Engineer: The binder covers a patch of loops, helices and strand residues on a bacterial HicA family toxin, from a type II toxin-antitoxin system. It is an antibody Fv, numbered sequentially along each chain.

The target is: MSKQVLAALLRIGWSIERKAGGSHKVLSRPDWAKVVFAFHDGEEIGPKMLARIAKRTGLKPEDL

The starting design is: VH: QVELVQSGAEVKKPGESLKISCKGSGYTSTNFWFGWVRQAPGKGLEWMGIIFLRNSHIRYSPSFQGQVTISADKSISTAYLQWSSLKASDTAMYYCARLNPGTNGKLKVYWGQGTLVTVSS VL: DIALTQPASVSGSPGQSITISCTGTSSDIGDYGGFSWYQQHPGKAPKLMIYEVSKRPSGVSNRFSGSKSGNTASLTISGLQAEDEADYYCSSGVGSEGTLVFGGGTKLTVL

A model of the two together, with the target as the first chain:
């Protein structure tokens, strides 16, 4: 569930840097490239997409 | 306005323990990172690890994992760096840094004044 | 082996432009985050000069600029001045580790 992934990203120190409205969120972390999180709360995130998110964000399995 | 004040210089012997501190003031949020940076005499800067103040989530740089302990007390806006058994090679200047996560897109990095740790027989 | 490589030293004359490189050792471009540059004078704490590759904090001269190509970040100092003589460090987030890393540092000498 995308909501659980977003909560984990916030727990590991990512912040929502608000931009234009809608479902799109821009996430930031010091010295990291910004990440666009464009998933609705109820959306399922598959293993391949989760791996891409993890690589861009430093998210690890134990953070979920 | 934001200020980071580190604990004073330390002169220690090998095998002794040590805990140094970095206290922040001039802000109310806990939504930021403290980082610890080592600089051995005449050497470069090394990130040792970072801690997210709000929930004490920690990430160590690989060469420091298991070598030091980073902790924080968010109620007094203080980060700590500690050794259970100092070595002569721990002689260095230790800086703390506060990194804002960029909620308005602007990174701010504040530095403490440094804590000189000398470990010798 | 996630590291950042910088030249040990660079030099320039007053008024010249110089560039300091910072190259990630990993072949995976996604292993590195936003590059920052820090200036450190002897006996002083570092000062942030550039963040997110090319952004300057307020109070930093526009003589300092940053750029990136692949996993190589560059700091350019134009109109070189004596007070620019210092050590310069790049820094980046490391995706596979969730941590930060410094480059080895570059000593800038102004001749």
């Amino acid at each position: 569930m995308s909501k659980q992934v977003l909560a984990a990203l916030l727990r590991i120190g990512w912040s929502i840097e608000r931009k234009a409205g809608g479902s799109h969120k821009v996430l930031s972390r010091p010295d990291w490239a910004k990440v666009v999180f464009a998933f609705h709360d109820g959306e399922e995130i598959g293993p391949k997409m989760l791996a891409r998110i993890a690589k861009r964000t430093g998210l690890k399995p134990e953070d979920l | 306005q934001v200020e980071l004040v580190q604990s004073g210089a330390e002169v220690k012997k090998p095998g002794e323990s040590l805990k140094i501190s970095c206290k922040g003031s001039g802000y109310t949020s806990t939504n930021f990172w403290f980082g610890w940076v080592r600089q051995a005499p005449g050497k470069g800067l090394e990130w040792m690890g970072i801690i997210f103040l709000r929930n004490s989530h920690i990430r160590y740089s690989p060469s420091f994992q298991g070598q030091v302990t980073i902790s924080a007390d968010k109620s007094i806006s203080t980060a700590y760096l500690q050794w259970s058994s100092l070595k002569a090679s721990d002689t260095a200047m230790y800086y703390c840094a506060r990194l804002n996560p960029g909620t308005n897109g602007k990174l701010k990095v504040y530095w403490g004044q440094g804590t000189l740790v000398t470990v010798s027989s | 082996d996630i590291a950042l490589t910088q030249p040990a030293s660079v030099s320039g004359s007053p008024g010249q432009s110089i560039t300091i490189s910072c190259t990630g050792t990993s072949s995976d471009i996604g292993d590195y985050g936003g590059f920052s540059w820090y200036q450190q004078h002897p006996g002083k704490a570092p000062k942030l000069m550039i963040y997110e590759v090319s952004k300057r904090p307020s109070g930093v001269s526009n003589r300092f600029s940053g750029s990136k190509s692949g996993n190589t970040a560059s700091l350019t100092i134009s109109g070189l001045q004596a007070e620019d003589e210092a050590d310069y460090y790049c820094s980046s987030g490391v995706g596979s580790e969730g941590t930060l890393v410094f480059g080895g540092g570059t000593k800038l000498t102004v001749l």

Analyst: That patch includes the target's Arg29 to Lys34 loop, along with Leu10 to Gly13 and a stretch from Ala54 to Asp63. Every structure and every mutation's effect here is computed, not measured.

Engineer: What does VL G98M do? The glycine backbone hydrogen-bonds to target Arg29.

Analyst: Predicted affinity decreases sharply. No reliable binding pose emerges, so crowding by the added side chain is only a guess.

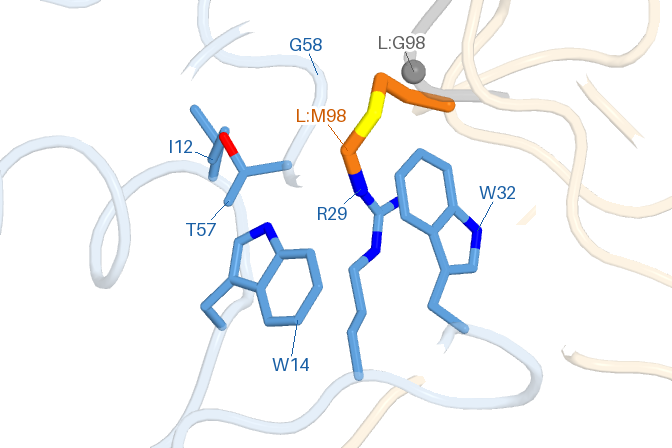
VL G98M near target Arg29 and Trp32, with the old residue gray, the new one orange and the target's residues blue. Here and below, any dashes link polar atoms that lie close in one sampled model; the text goes by what most predictions agree on, which may be fewer bonds.

Engineer: And VL G98F, at that same Arg29 contact?

Analyst: The calculation disfavors it, and its placement is uncertain. Phenylalanine costs less than methionine, so size alone seems an incomplete explanation.

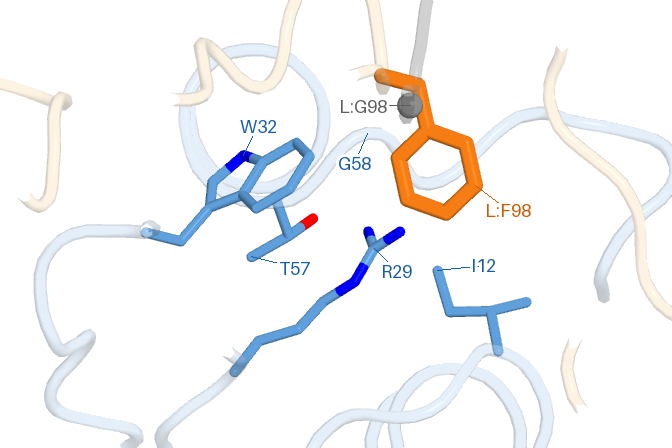
VL G98F beside target Arg29 and Trp32.

Engineer: How about VL D31W, G93Y and V94D? VL Asp31 grazes target Lys55, Gly93 bonds backbone to backbone with target Asp31, and Val94 grazes target Trp32.

Analyst: They are expected to reduce affinity greatly. The geometry is unresolved, though tyrosine might disturb the backbone pairing.

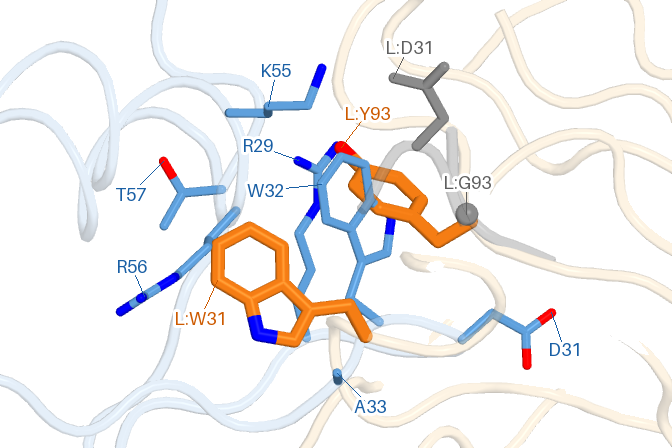
VL D31W and G93Y overlaid on the lead's pose, near target Asp31 and Lys55.

Engineer: VL S36A removes a hydroxyl that hydrogen-bonds to target Asp31. What follows?

Analyst: A large decrease in predicted affinity, with no dependable pose. The hydroxyl probably matters because a carboxylate shielded from water needs replacement hydrogen bonds.

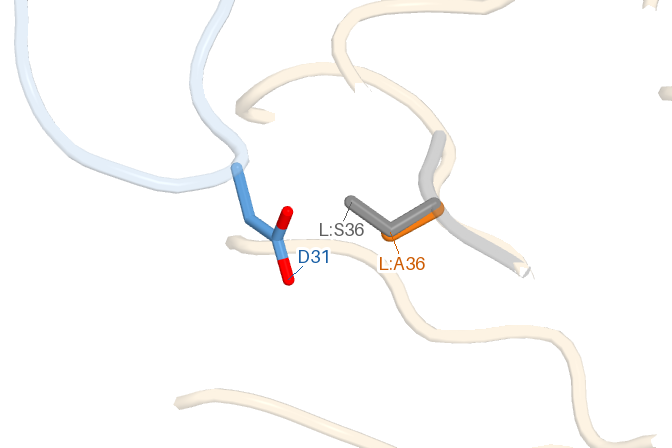
VL S36A overlaid on the lead's pose, beside target Asp31.

Engineer: What about VL G98E, where the glycine bonds to target Arg29?

Analyst: Predicted affinity is essentially unchanged. Glutamate forms a salt bridge with Arg29 and lies against target Trp32 and Gly58, while VH Arg59 loses its bond to Gly58. The charge pairing may repay a cost of fitting a side chain here that methionine and phenylalanine cannot.

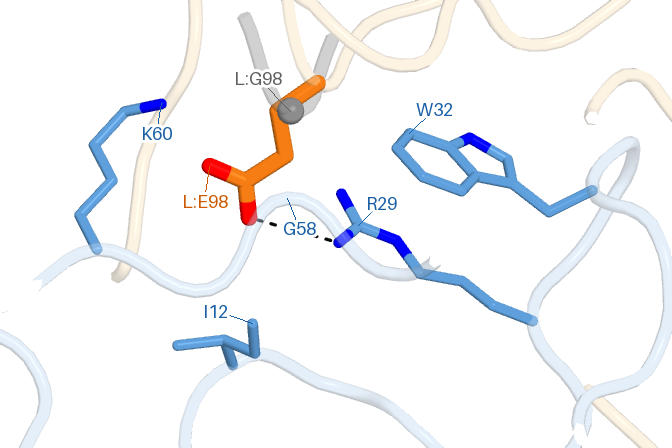
VL G98E among target Arg29, Trp32 and Gly58.

Engineer: Take VL G30Y, S36D and G95L. Gly30 skims target Lys55, Ser36 bonds to target Asp31, and Gly95 lightly meets target Trp32, Ala54, Lys55 and Gly58.

Analyst: This candidate is strongly disfavored by the calculation. Its contacts are uncertain, but an aspartate facing Asp31 would plausibly replace a hydrogen bond with repulsion.

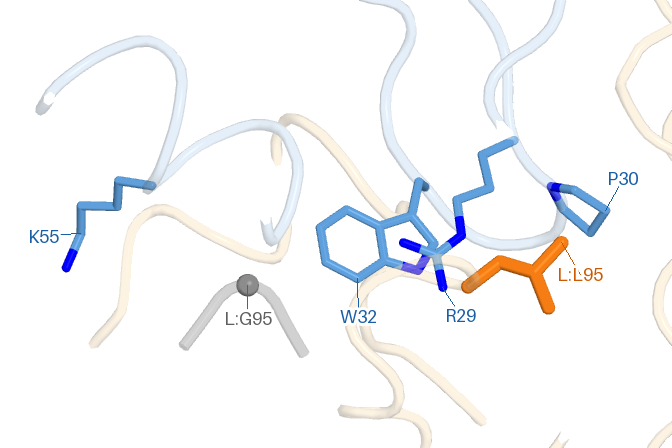
VL G95L overlaid on the lead's pose, near target Trp32 and Lys55.

Engineer: And VL D28V, E52Y and G93M? Asp28 and Glu52 form salt bridges with target Lys55 and Lys34 respectively, and Gly93 pairs with target Asp31.

Analyst: Predicted affinity decreases steeply, and no clear pose results. Removing both acids could contribute, as could enlarging Gly93.

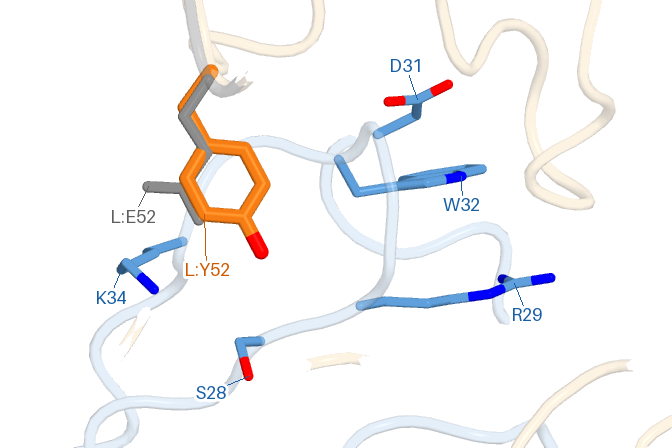
VL E52Y overlaid on the lead's pose, near target Lys34.

Engineer: What of VH N31Q, G102M and G105P? The first two positions lack steady contacts, and Gly105 brushes target Glu17 and Lys34.

Analyst: The set is expected to reduce affinity. Its pose is unreliable, and those sparse contacts do not explain the loss.

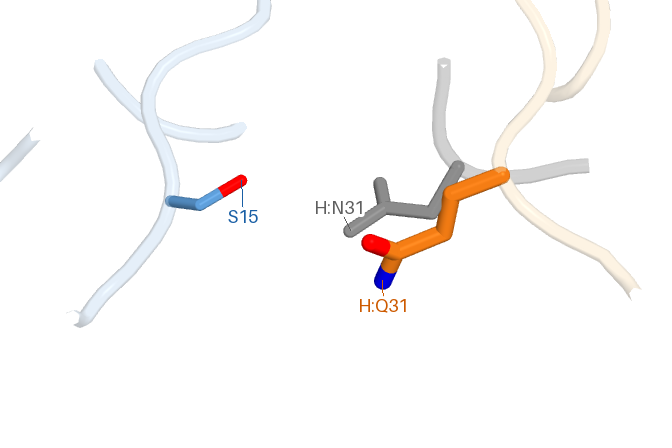
VH N31Q overlaid on the lead's pose, near target Ser15.

Engineer: Consider VH W33V with VL G34N and S91K. Trp33 rests on target Ile12, Gly13, Arg29 and Pro30, while both VL residues hydrogen-bond to target Asp31.

Analyst: The calculation disfavors the combination and cannot place it confidently. Lost aromatic packing or crowding around Asp31 could be responsible.

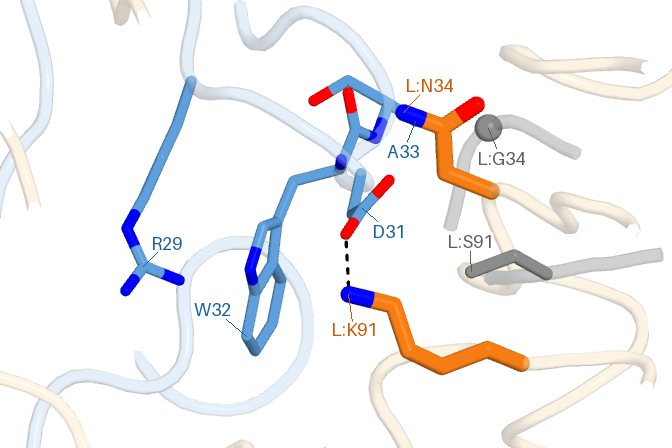
VL G34N and S91K around target Asp31.

Engineer: Does VL S91H alone matter, given the serine's bond to target Asp31?

Analyst: Predicted affinity decreases. Without a trustworthy pose, I can only infer that a ring fits less well than a small hydroxyl.

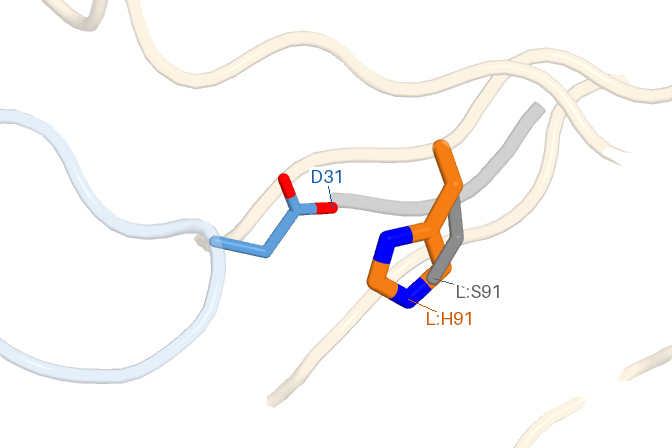
VL S91H beside target Asp31.

Engineer: How do VH P101Y, G102Y and G105H fare? Pro101 grazes target Ser15, Ser28 and Pro30, Gly102 has no steady partner, and Gly105 brushes target Glu17 and Lys34.

Analyst: Predicted affinity stays about level. Tyr101 lies against target Ser28, Arg29 and Pro30, His105 bonds to the target Glu17 backbone, and Tyr102 remains unengaged. Added contacts need not bring a gain.

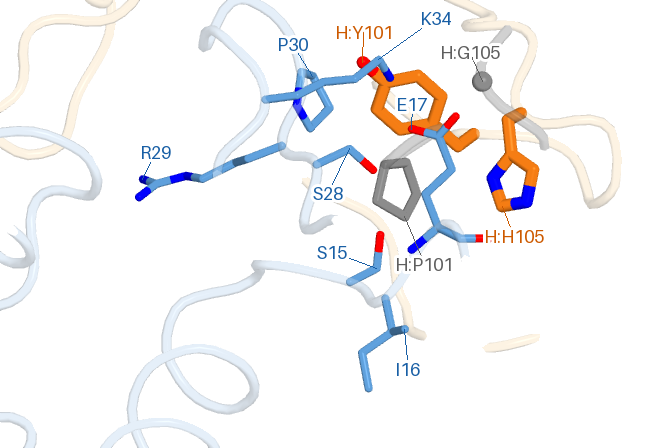
VH P101Y and G105H near target Glu17, Ser28 and Pro30.

Engineer: And VH F52R? The phenylalanine sits against target Gly13.

Analyst: It is expected to reduce affinity, and the pose is uncertain. A flat ring probably covers glycine's exposed backbone better than a flexible, charged chain.

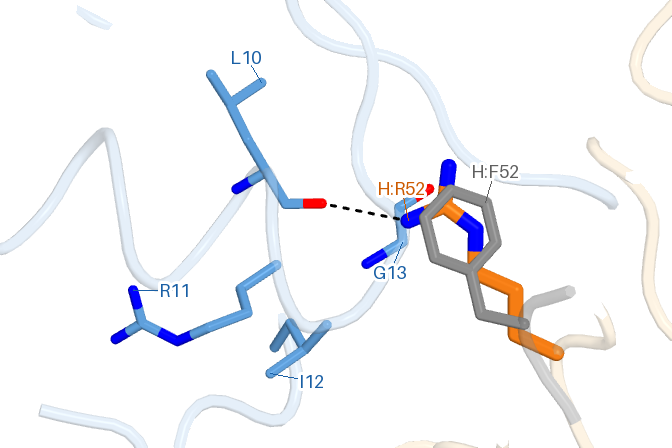
VH F52R near target Arg11 and Gly13.

Engineer: The starting design is still the current lead. What about VH W33F, where tryptophan covers target Ile12, Gly13, Arg29 and Pro30?

Analyst: Predicted affinity increases, and this becomes the current lead. Phenylalanine keeps those contacts except Ile12, so the smaller ring may sit more comfortably against the loops.

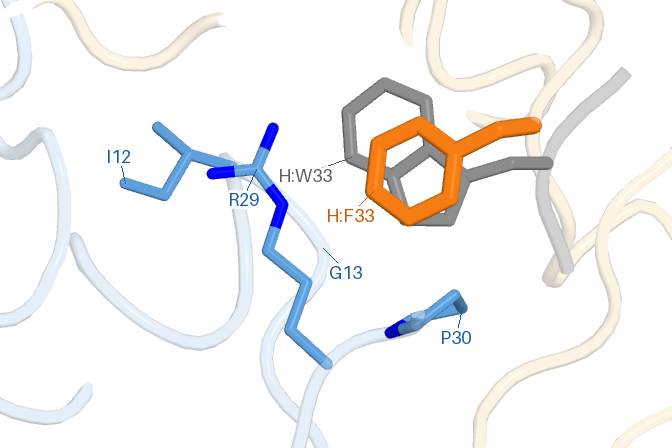
VH W33F with target Ile12, Gly13, Arg29 and Pro30.

Engineer: Suppose that lead takes VH N55R and G102I with VL G98K. Asn55 bonds to the target Arg11 backbone, Gly102 is unengaged, and Gly98 now just grazes target Arg29, Trp32 and Gly58.

Analyst: The calculation disfavors this candidate. Ile102 reaches target Glu17 and Ser28, and Lys98 meets Trp32, but Arg55 loses the backbone bond and sits against Arg11. Repulsion there may outweigh the added packing.

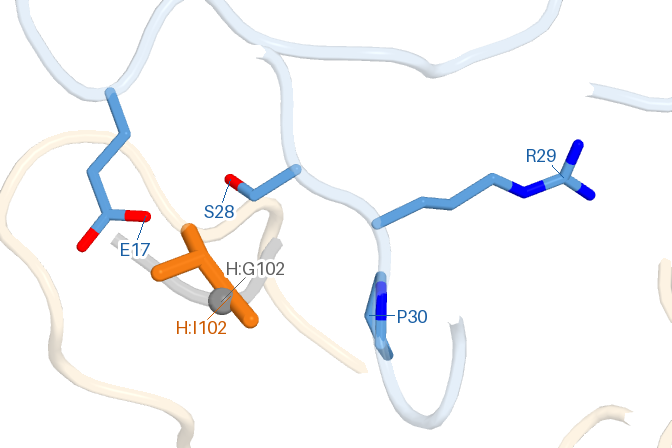
VH G102I near target Glu17 and Ser28.

Engineer: What happens with VL T99Y? The threonine makes only glancing contact with target Trp32.

Analyst: It is expected to enhance affinity and joins the current lead. Tyrosine also just grazes Trp32, but VL Tyr32, Gly95 and Ser96 gain backbone bonds to target Ala33, Gly58 and Lys55 respectively. The benefit may come indirectly, through loop positioning.

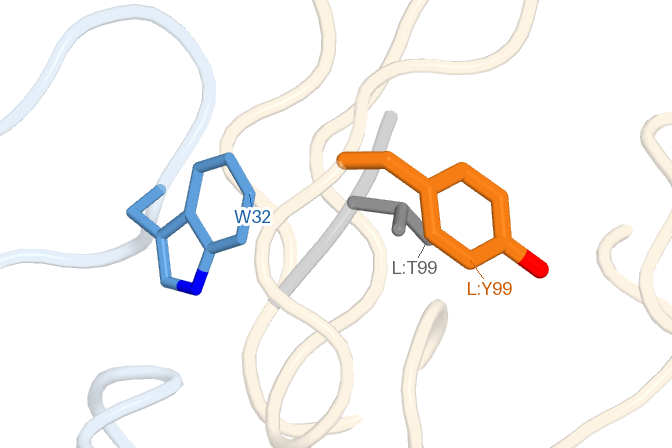
VL T99Y beside target Trp32.

Engineer: And VH L99F, where leucine presses against target Pro30?

Analyst: Predicted affinity decreases, so leucine stays. Phenylalanine still meets Pro30, but VH Pro101 loses contact with target Ser15, and VL Gly98 loses a bond to target Arg29. The ring may displace neighboring loops.

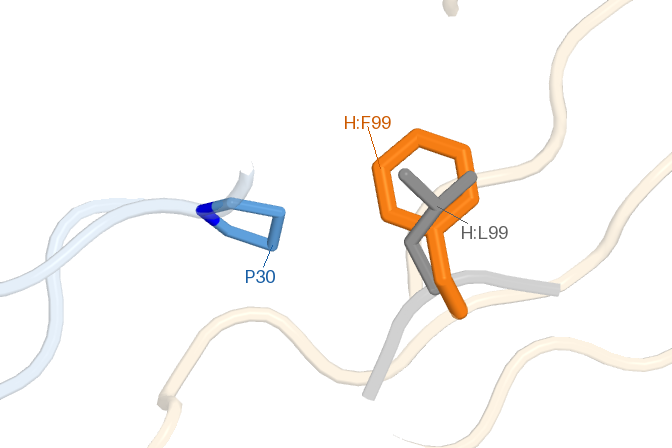
VH L99F beside target Pro30.

Engineer: What about VH N55S and G102V with VL G95A? Asn55 bonds to target Arg11, Gly102 has no steady partner, and the Gly95 backbone bonds to target Trp32 and Gly58.

Analyst: The calculation favors this candidate, making it the current lead. Ser55 keeps the Arg11 bond, Val102 rests on target Glu17 and Ser28, and Ala95 retains its bonds while reaching target Arg56. VH Gly105 gains a bond to Glu17, though VH His57, Arg59 and Pro101 lose contacts with target Asp63, Gly58 and Ser15 respectively. Modest added packing may explain the gain, but no single mutation can be credited.

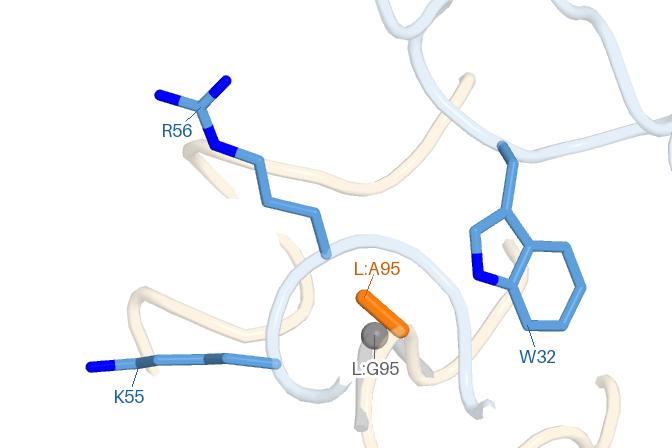
VL G95A near target Trp32, Lys55 and Arg56.

Engineer: Which design ranks highest overall?

Analyst: That one, carrying VH W33F, N55S and G102V with VL G95A and T99Y. Its predicted affinity is far above the starting design's.

Its sequence is: VH: QVELVQSGAEVKKPGESLKISCKGSGYTSTNFFFGWVRQAPGKGLEWMGIIFLRSSHIRYSPSFQGQVTISADKSISTAYLQWSSLKASDTAMYYCARLNPVTNGKLKVYWGQGTLVTVSS VL: DIALTQPASVSGSPGQSITISCTGTSSDIGDYGGFSWYQQHPGKAPKLMIYEVSKRPSGVSNRFSGSKSGNTASLTISGLQAEDEADYYCSSGVASEGYLVFGGGTKLTVL

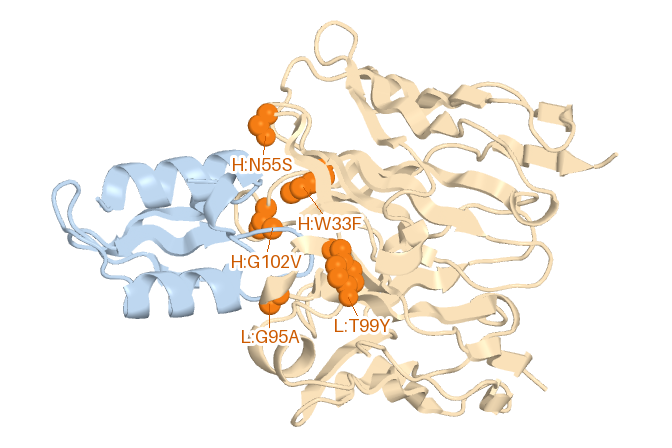
The whole final complex, with the target pale blue, the binder pale orange and side chains that differ from the start as orange spheres.

Engineer: What does this target want from a binder?

Analyst: The predictions favor small hydrogen-bonding partners around target Asp31: the hydroxyls of VL Ser36 and Ser91, and the backbones of VL Gly34 and Gly93. Target Pro30 suits moderately sized hydrophobic groups, namely VH Phe33, Leu99 and Leu107, while target Gly13 suits the ring of VH Phe52.

Around that core, the favored design pairs VL Glu52 and Glu97 with target Lys34 and Lys60, and VH Arg59 with target Asp63. It has tyrosine at VL 99 and compact residues at VH 55, VH 102 and VL 95, those three supported only as a group.

The predictions argue against disturbing the serines around target Asp31, putting arginine at VH 52 or phenylalanine at VH 99, and adding large hydrophobic side chains at VL 98, where glycine or glutamate is tolerated.